Mutating an antibody Fv against a bacterial toxin

The starting design was an antibody Fv that sat on its target, a bacterial toxin or perhaps one domain of it, mainly through its heavy-chain loops.

Target sequence: MCATLYSMKPINWNSTKNQQLISERGISFEDIVFYLQQGALLDDTEHPNSDKYPNQRVFVINIDDYAYLVPYVENQKEIFLKTVIPSRKATKQYLGES

Starting design: VH: QVQLQESGPGLVKPSETLSLTCTVSGGSSLIRLGLWGWIRQPPGKGLEWIGSILGAENTNYNPSLKSRVTISVDTSKNQFSLKMNSMTAADTAVYYCARPVNIRLRSTRGRPTPIFLYWGQGTLVTVSS VL: QSALTQPPSVSGAPGQRVAISCTGSSANIGAGYGAHWYQQLPRTAPKLLIYGNDKRHSGVPDRFSGSQSGTSASLVITGLQPEDEADYFCQSYDSSLNALVFGTGTKVTVL

Modelled complex:
């Protein structure tokens, strides 16, 4: 079952934002890393608002019958996760109707 | 939307090695991080999973084929590949590259559930002397 | 022999209901890996229809439905239409074989 992604750059995030996500949604950035390592990545896309966020990309990840958007930036040293957003639109697109 | 396209020879001689490539379009980082697979279908028969690769490194092969199969990724070309040694007439089939995802659902009691979201069009490989 | 067994064919008239069984075991469907269903139209690649026993994939009409009972699963097509004429395959994971497994396939004929 478990698969390890040996070639991934370090994944980092803002610790205060992580605590917010845990308290408000019950999902941590550590959970996101776990789901990436388990093959739950549905897609990796450009940010839909590329004018405002031209250098951001978005992981689309399946968690418990639902799709989550994880905006991130990447440079030579790291992948930096910005937030975790549940998305009904992405759920319909990648998984099916709710 | 992710698109998959198989390429390679349509004819292979017995005992030789099949080499197929799948070109992935529509997602730049996905080839490096994603889960990718190969499936085949002999003429008039059903589907057989050959193997998968996760994160460009972690392979998992059908045990019945494991001794003959290698799956690899070339991230610079957005491609992943299948090599299968010692081909015989029984290996004649349509070969598909595919995009599996491991998901966990309440209806499967949280078990990892590999599903094949996207498929290539398939390429017929005939093994003939 | 096959880990997932399906009837070779089923048929129905337009508007009717057909059901396709997928007989598995305690090592696959019965272990909670679920049943997933694919439609293969003539001369095309398979396409995901149902996953996780009963979830319709994006764009799949609601006349397609799935269910699981014990070690077996079922795909039901109601309001059968001519374009539903295709091969249908179930799929699961088998822990005793350590392999992804596909059913033997069922040809649906619209009369």
């Amino acid at each position: 079952m478990c698969a390890t992604l040996y070639s991934m750059k370090p994944i980092n995030w803002n610790s205060t934002k992580n605590q917010q996500l845990i308290s408000e949604r019950g999902i941590s950035f550590e959970d996101i890393v776990f789901y990436l390592q388990q093959g739950a990545l549905l897609d990796d896309t450009e940010h839909p608002n590329s004018d405002k966020y031209p250098n951001q990309r978005v992981f689309v990840i399946n968690i418990d019958d639902y799709a989550y958007l994880v905006p991130y930036v990447e440079n030579q040293k790291e992948i930096f996760l910005k937030t975790v957003i549940p998305s009904r639109k992405a759920t319909k697109q990648y998984l099916g109707e709710s | 939307q992710v698109q998959l396209q198989e390429s390679g020879p349509g004819l292979v001689k017995p005992s030789e090695t099949l080499s197929l490539t799948c070109t992935v379009s529509g997602g730049s980082s996905l080839i490096r991080l994603g889960l990718w697979g190969w499936i085949r279908q002999p003429p008039g028969k059903g589907l057989e999973w050959i193997g998968s690769i996760l994160g460009a490194e972690n392979t998992n092969y059908n045990p019945s084929l494991k001794s003959r199969v290698t799956i690899s990724v070339d991230t610079s070309k957005n491609q992943f590949s299948l090599k299968m040694n010692s081909m015989t007439a029984a290996d004649t089939a349509v070969y598909y590259c595919a995009r599996p995802v491991n998901i966990r659902l309440r209806s499967t009691r949280g078990r990892p559930t590999p599903i094949f979201l996207y498929w290539g069009q398939g390429t017929l490989v005939t093994v003939s002397s | 022999q096959s880990a997932l067994t399906q009837p070779p064919s089923v048929s129905g008239a337009p508007g009717q209901r057909v059901a396709i069984s997928c007989t598995g075991s305690s090592a696959n469907i019965g272990a909670g890996y679920g049943a997933h269903w694919y439609q293969q139209l003539p001369r095309t690649a398979p396409k995901l229809l149902i996953y996780g026993n009963d979830k319709r994939h994006s764009g799949v009409p609601d006349r397609f439905s799935g269910s699981q009972s014990g070690t077996s699963a079922s795909l039901v097509i109601t309001g059968l239409q001519p374009e539903d004429e295709a091969d249908y395959f179930c799929q699961s994971y088998d822990s005793s074989l350590n392999a992804l497994v596909f059913g033997t396939g069922t040809k649906v004929t619209v009369l």

Residues are numbered sequentially along each chain, not by an antibody scheme. H: and L: mark the binder's heavy and light chains, and residues without a prefix belong to the target. All structures and outcomes here came from computational prediction, not from an assay.

CDR-H1 lay against Leu41, Asp43, Asp44 and Phe59 and formed a salt bridge with Glu74. CDR-H2 touched the target's N-terminal segment, while CDR-H3 followed the stretch from Gln38 to Leu42 and reached Asn62 and Asp65. The light chain met the C-terminal helix around Leu95. Each new design was built from the best one so far, called the template, and compared with it.

The first design combined H:R32K in CDR-H1 with H:R106A in CDR-H3, and predicted binding favored the template by a wide margin. H:Arg32 had formed the salt bridge with Glu74, and H:Arg106 had hydrogen-bonded to Asp65 through its backbone. The variant could not be placed reliably on the target. Lysine keeps the charge but offers a different bonding geometry, and alanine removes a positive charge near an acid, so either could have been responsible.

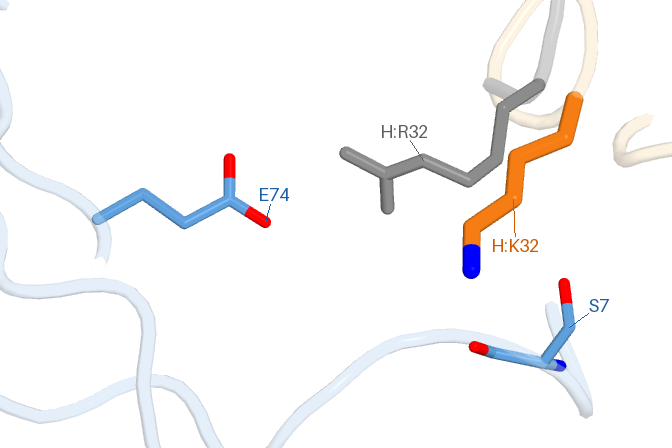
H:R32K near Ser7 and Glu74, laid onto the earlier design's pose, with the old side chain gray, the new one orange and target residues blue. Each close-up shows one of several predicted models, with close polar atoms joined by dashes; the text follows the consensus of the predictions, so the two can differ.

With H:L54Y in CDR-H2, modeled binding came out far weaker than for the template. The leucine had nestled against Ala3, Leu5 and Gly39, whereas the tyrosine design had no dependable pose. A larger, more rigid ring may not have fitted that space.

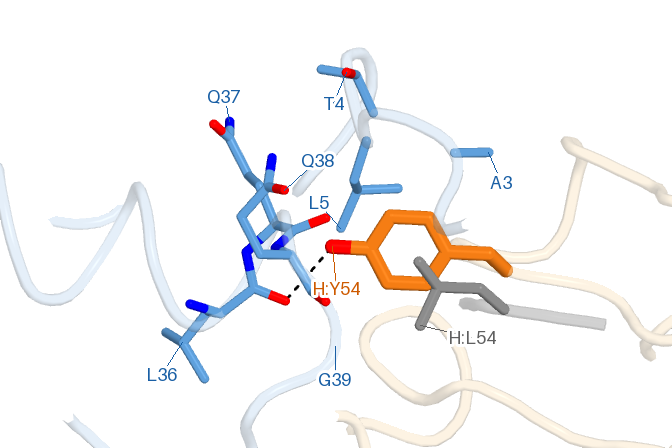
H:L54Y among Ala3 to Leu5 and Leu36 to Gly39.

The model suggested that H:R99M, at the base of CDR-H3, greatly loosened binding. The arginine had hydrogen-bonded to the backbone of Leu41 and Leu42, and without it the placement of the Fv became uncertain. Methionine is also long and flexible, but it cannot donate hydrogen bonds to backbone carbonyls.

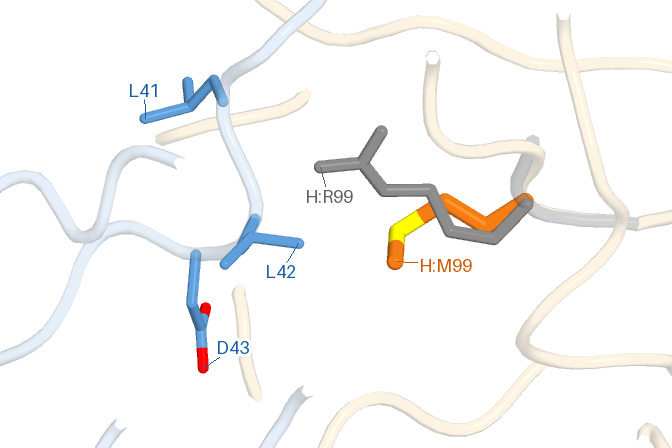
H:R99M beside Leu41, Leu42 and Asp43, laid onto the earlier design's pose.

Where H:L105N was made in CDR-H3, predicted affinity was roughly preserved. Leucine had rested against Asp65, and asparagine kept that contact while adding a hydrogen bond. Other bonds appeared elsewhere, but H:Arg99 lost its bond to Leu42 and H:Ile103 left Asn62, so gains and losses may have canceled. The template was kept.

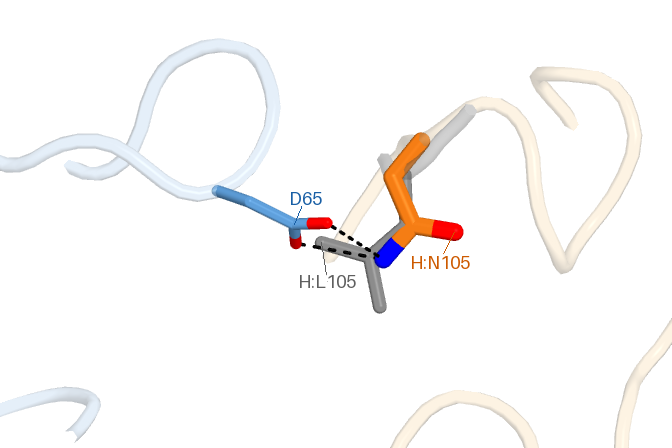
H:L105N beside Asp65.

L:L100I, in CDR-L3, was flagged as a predicted affinity gain. Neither leucine nor isoleucine made steady contact with the target, so the contacts did not explain the result. The mutation was carried forward into the template.

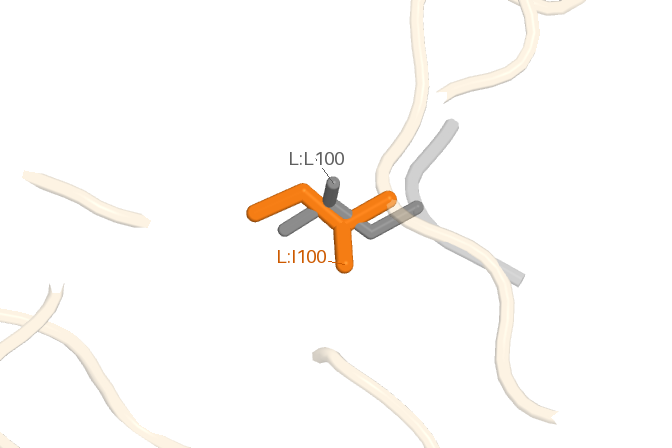
L:L100I, with no target residue close enough to be drawn.

With H:R32T and H:I103V made together, recognition of the target was expected to deteriorate. Threonine, short and uncharged, gave up the Glu74 salt bridge and found no lasting partner, although H:Ser28 gained a hydrogen bond to Arg57. In CDR-H3, valine lay against Asn62 as isoleucine had. The lost salt bridge was a plausible cause, but neither mutation was tested alone.

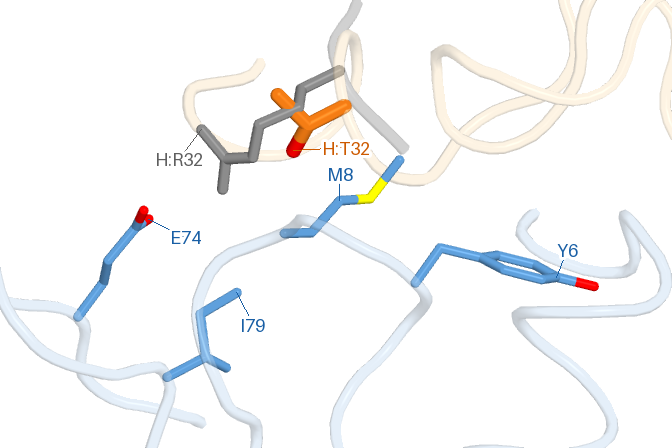
H:R32T with Tyr6, Met8, Glu74 and Ile79.

When H:S29N in CDR-H1 was set against the template, the predicted advantage went to the variant. In this template the serine only grazed Asp44 and Arg57. Asparagine bonded to Asp44 through its backbone, lay against Phe59 and hydrogen-bonded to Tyr72 and Glu74. Its amide can both donate and accept hydrogen bonds, which seemed to suit these polar strand residues. This design became the template.

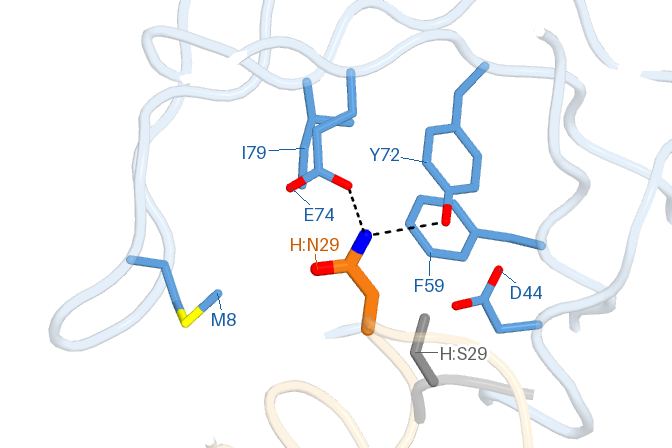
H:S29N near Asp44, Phe59, Tyr72 and Glu74, with the old binder laid onto the new pose.

With L:S58D in CDR-L2, computed binding came out weaker than for the template. Serine had hydrogen-bonded to the backbone of Lys92, and aspartate formed a salt bridge with that lysine instead. A charge pair has to repay the cost of shedding water, and in this setting it may have been worth less than the bond it replaced.

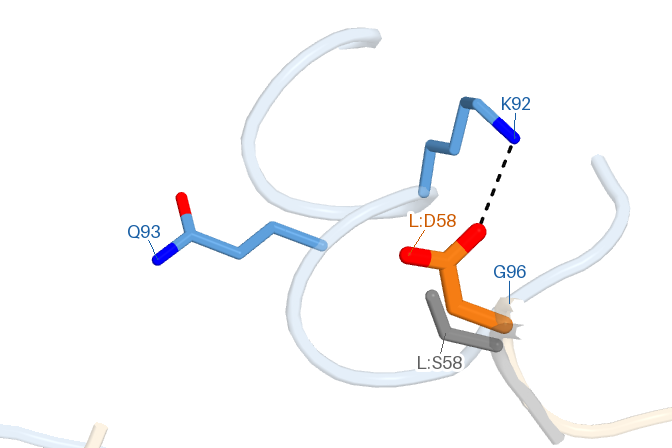
L:S58D with Lys92, Gln93 and Gly96.

The modeled complex suggested that H:L117Y, at the end of CDR-H3, loosened binding severely. Leucine had only brushed Leu42 and Tyr94, and tyrosine did little more, adding a glancing contact with Leu95. Although H:Arg106 gained a backbone bond to Asp65, H:Arg99 lost its bond to Leu42, and L:His57 lost both its bond to Tyr94 and its packing on Leu95. The ring probably disturbed its neighbors.

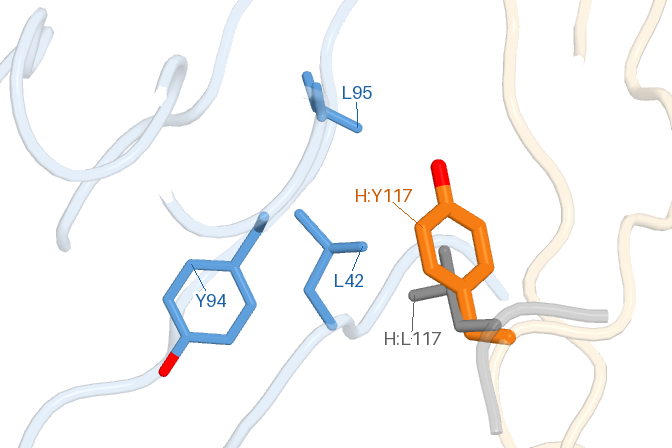
H:L117Y near Leu42, Tyr94 and Leu95.

Where H:R109G, also in CDR-H3, was combined with H:L117Y, predicted affinity fell steeply. Position H:109 had no regular target contact before or after. The tyrosine now pressed against Leu95, but L:His57 again lost its bond to Tyr94. Since H:L117Y alone had produced a large loss, the glycine was not needed to explain this one.

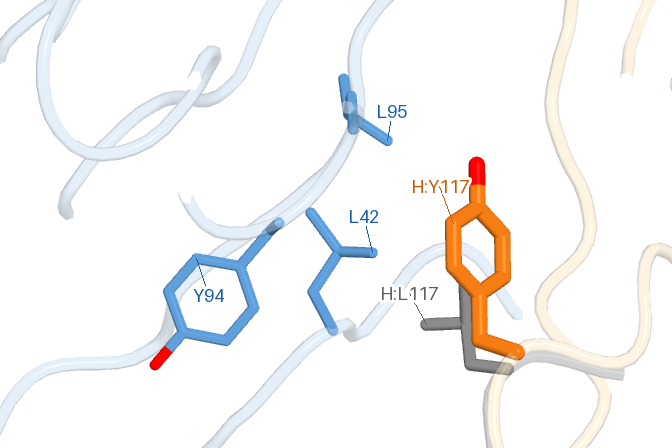
H:L117Y with Leu42, Tyr94 and Leu95, in the design that also carried H:R109G.

H:R99D was flagged as a large predicted affinity loss. The arginine's bonds to Leu41 and Leu42 gave way to a complex that could not be modeled with confidence. Aspartate is short, cannot normally donate to carbonyls and would bring negative charge near Asp43. Together with the methionine result, this pointed to a need for a long hydrogen-bond donor.

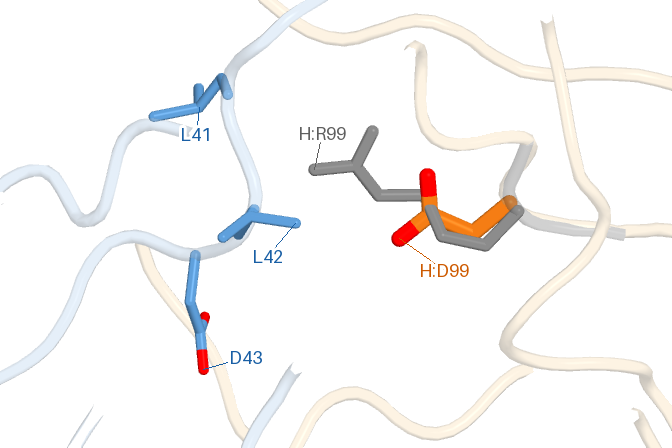
H:R99D beside Leu41, Leu42 and Asp43, laid onto the earlier design's pose.

With the framework mutation L:Y51L made alongside L:S58D, recognition was expected to improve. Leucine kept the tyrosine's packing on Leu95 but dropped its hydrogen bond to that residue's backbone. The aspartate lay against Gln93, with no bond to Lys92. L:His57 let go of Tyr94 and Leu95, while L:Lys55 met Gly96, L:Arg56 paired backbone to backbone with Glu97, and H:Arg106 gained a backbone bond to Asp65.

The smaller residue at L:51 may have let the target's C-terminal tail settle along CDR-L2. L:S58D alone had been unfavorable, so L:Y51L made the difference, though whether it would help without the aspartate was not tested. Both mutations entered the template.

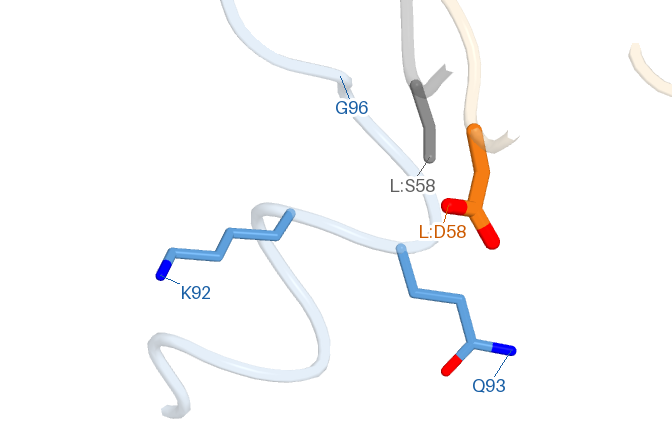
L:S58D with Lys92, Gln93 and Gly96, in the design that also carried L:Y51L.

The reversion H:N29S against the template was roughly a tie in predicted binding. Serine kept the backbone bond to Asp44 and the hydrogen bond to Glu74 but not the one to Tyr72, and H:Arg106 lost a salt bridge with Asp65. In this background either small polar residue could apparently reach Glu74, which tempered the earlier case for asparagine. The template kept H:Asn29.

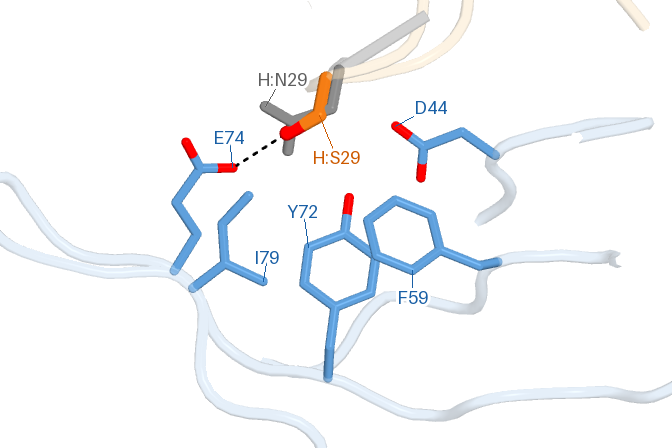
H:N29S near Asp44, Phe59, Tyr72 and Glu74.

With H:N102P in CDR-H3, modeled binding came out about equal to the template's. Asparagine had hydrogen-bonded to the backbones of Gln38 and Gly39, whereas proline, which lacks a backbone NH, only packed on Gly39. H:Leu54 lost touch with Gln38 and Gly39 and H:Arg99 lost its Leu42 bond, while H:Ile103 gained packing on Leu42. A stiffer loop might have compensated, but the contacts alone did not account for the tie. The mutation was not kept.

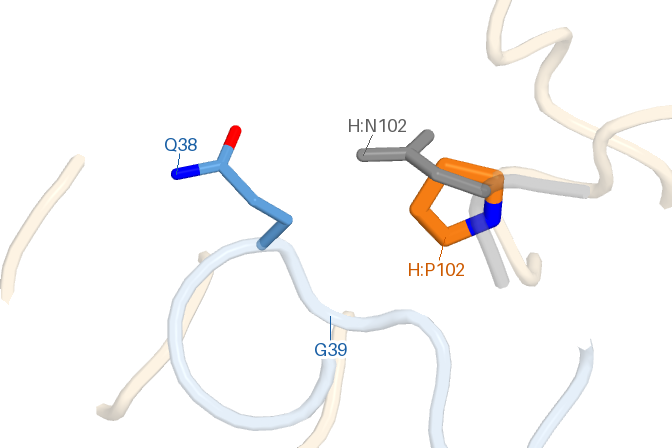
H:N102P beside Gln38 and Gly39.

The model suggested that H:G34N in CDR-H1 loosened binding. Both residues only skimmed Leu41, and the real changes lay earlier in the loop. H:Asn29 lost its bonds to Asp44, Tyr72 and Glu74, while H:Ser28 bonded to Asp44 and H:Leu30 moved against Met8 and Phe59. Glycine may have permitted a loop shape that a side chain disfavored.

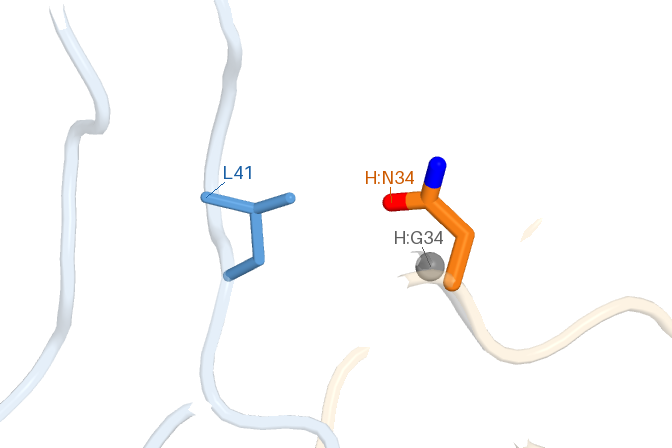
H:G34N near Leu41.

Where H:L35R was made at the next position, predicted affinity slipped. Neither side chain engaged the target consistently. H:Leu54 left Gln38 and H:Ile103 left Asn62, while CDR-H3 picked up contacts with Asp65 and Leu42. The effect was probably indirect, perhaps from putting a charge where leucine had supported the loops.

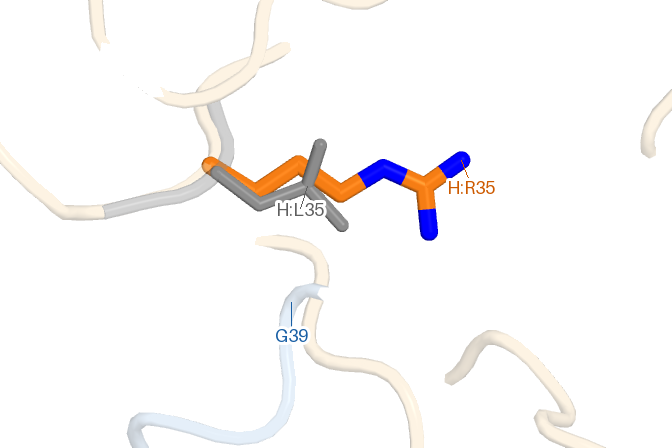
H:L35R near Gly39.

The pair H:G34I and H:R104N was flagged as a large predicted affinity loss. Isoleucine packed on Leu41. In CDR-H3, asparagine kept the arginine's packing on Tyr35 and its backbone bond to Asn62, and added a backbone bond to Asp64. CDR-H1 made some new contacts, but H:Asn29 lost its bonds to Asp44, Tyr72 and Glu74, just as with H:G34N. This design alone could not divide the loss between its mutations.

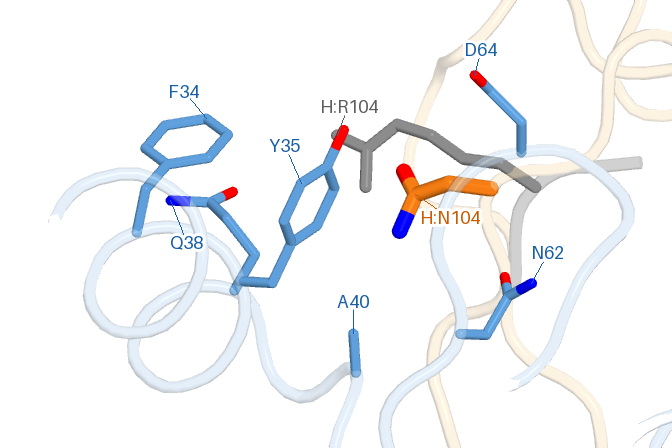
H:R104N near Tyr35, Asn62 and Asp64, in the design that also carried H:G34I.

With H:R104N alone, recognition was expected to deteriorate sharply. Where arginine had lain against Tyr35 and bonded to Asn62, asparagine made only faint contact with Asn62, Asp64 and Asp65. The pose shifted, breaking the H:Asn29 bond to Asp44, the H:Arg106 salt bridge with Asp65 and the L:Lys55 contact with Gly96. This mutation was thus sufficient for a large loss. Since Tyr35 packing had survived in the previous design, arginine's positive charge near Asp64 and Asp65 may have mattered as well as its length.

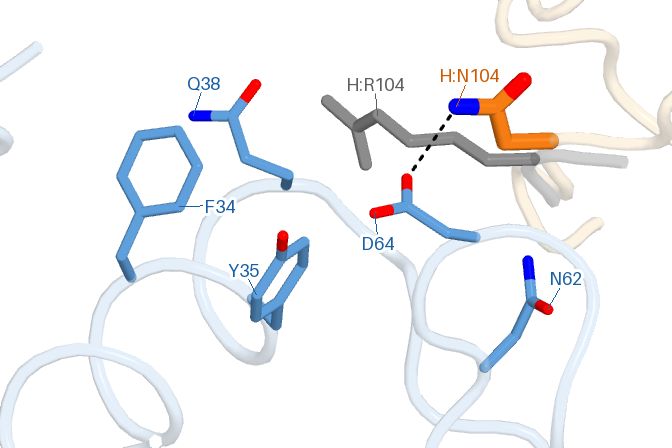
H:R104N near Tyr35, Asn62 and Asp64.

The best design overall carried H:S29N, L:Y51L, L:S58D and L:L100I. It had a confidently modeled interface and was predicted to bind far better than the starting design.

Final design: VH: QVQLQESGPGLVKPSETLSLTCTVSGGSNLIRLGLWGWIRQPPGKGLEWIGSILGAENTNYNPSLKSRVTISVDTSKNQFSLKMNSMTAADTAVYYCARPVNIRLRSTRGRPTPIFLYWGQGTLVTVSS VL: QSALTQPPSVSGAPGQRVAISCTGSSANIGAGYGAHWYQQLPRTAPKLLILGNDKRHDGVPDRFSGSQSGTSASLVITGLQPEDEADYFCQSYDSSLNAIVFGTGTKVTVL

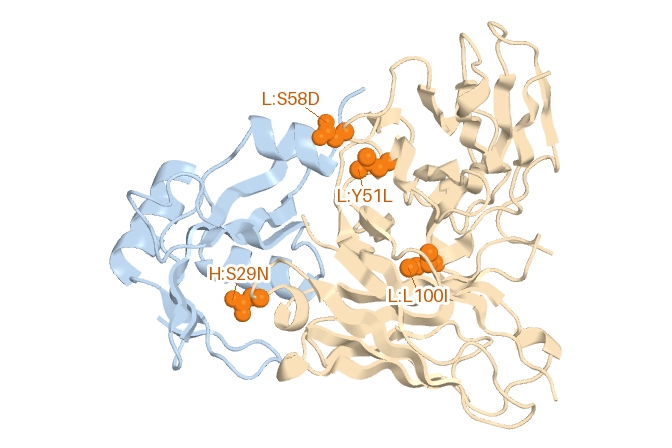
The whole final complex, with the target pale blue, the binder pale orange and the side chains that differ from the start as orange spheres.

For this target, the predictions favored a long hydrogen-bond donor, arginine at H:99, facing the backbone of Leu41 and Leu42, and another arginine at H:104 beside Tyr35 and the acidic Asp64 and Asp65 loop. They also supported keeping H:Arg32 at Glu74 and H:Arg106 at Asp65, although those were changed only in combinations. The strand face around Tyr72 and Glu74 suited a small polar residue at H:29, with H:Leu30 and H:Leu33 covering the nearby Leu41 and Phe59. At the C-terminal end, leucine at L:51 against Leu95, together with aspartate at L:58, was preferred. Isoleucine at L:100 was favored for no visible reason, and H:102 and H:105 each tolerated the substitution tried.

The predictions disfavored tyrosine in place of leucine at H:54 or H:117, replacing the glycine at H:34, arginine at H:35, and aspartate at L:58 while L:51 remained tyrosine. An added hydrogen bond or salt bridge was not enough to raise predicted binding, so each mutation had to be judged also by what it did to its neighbors.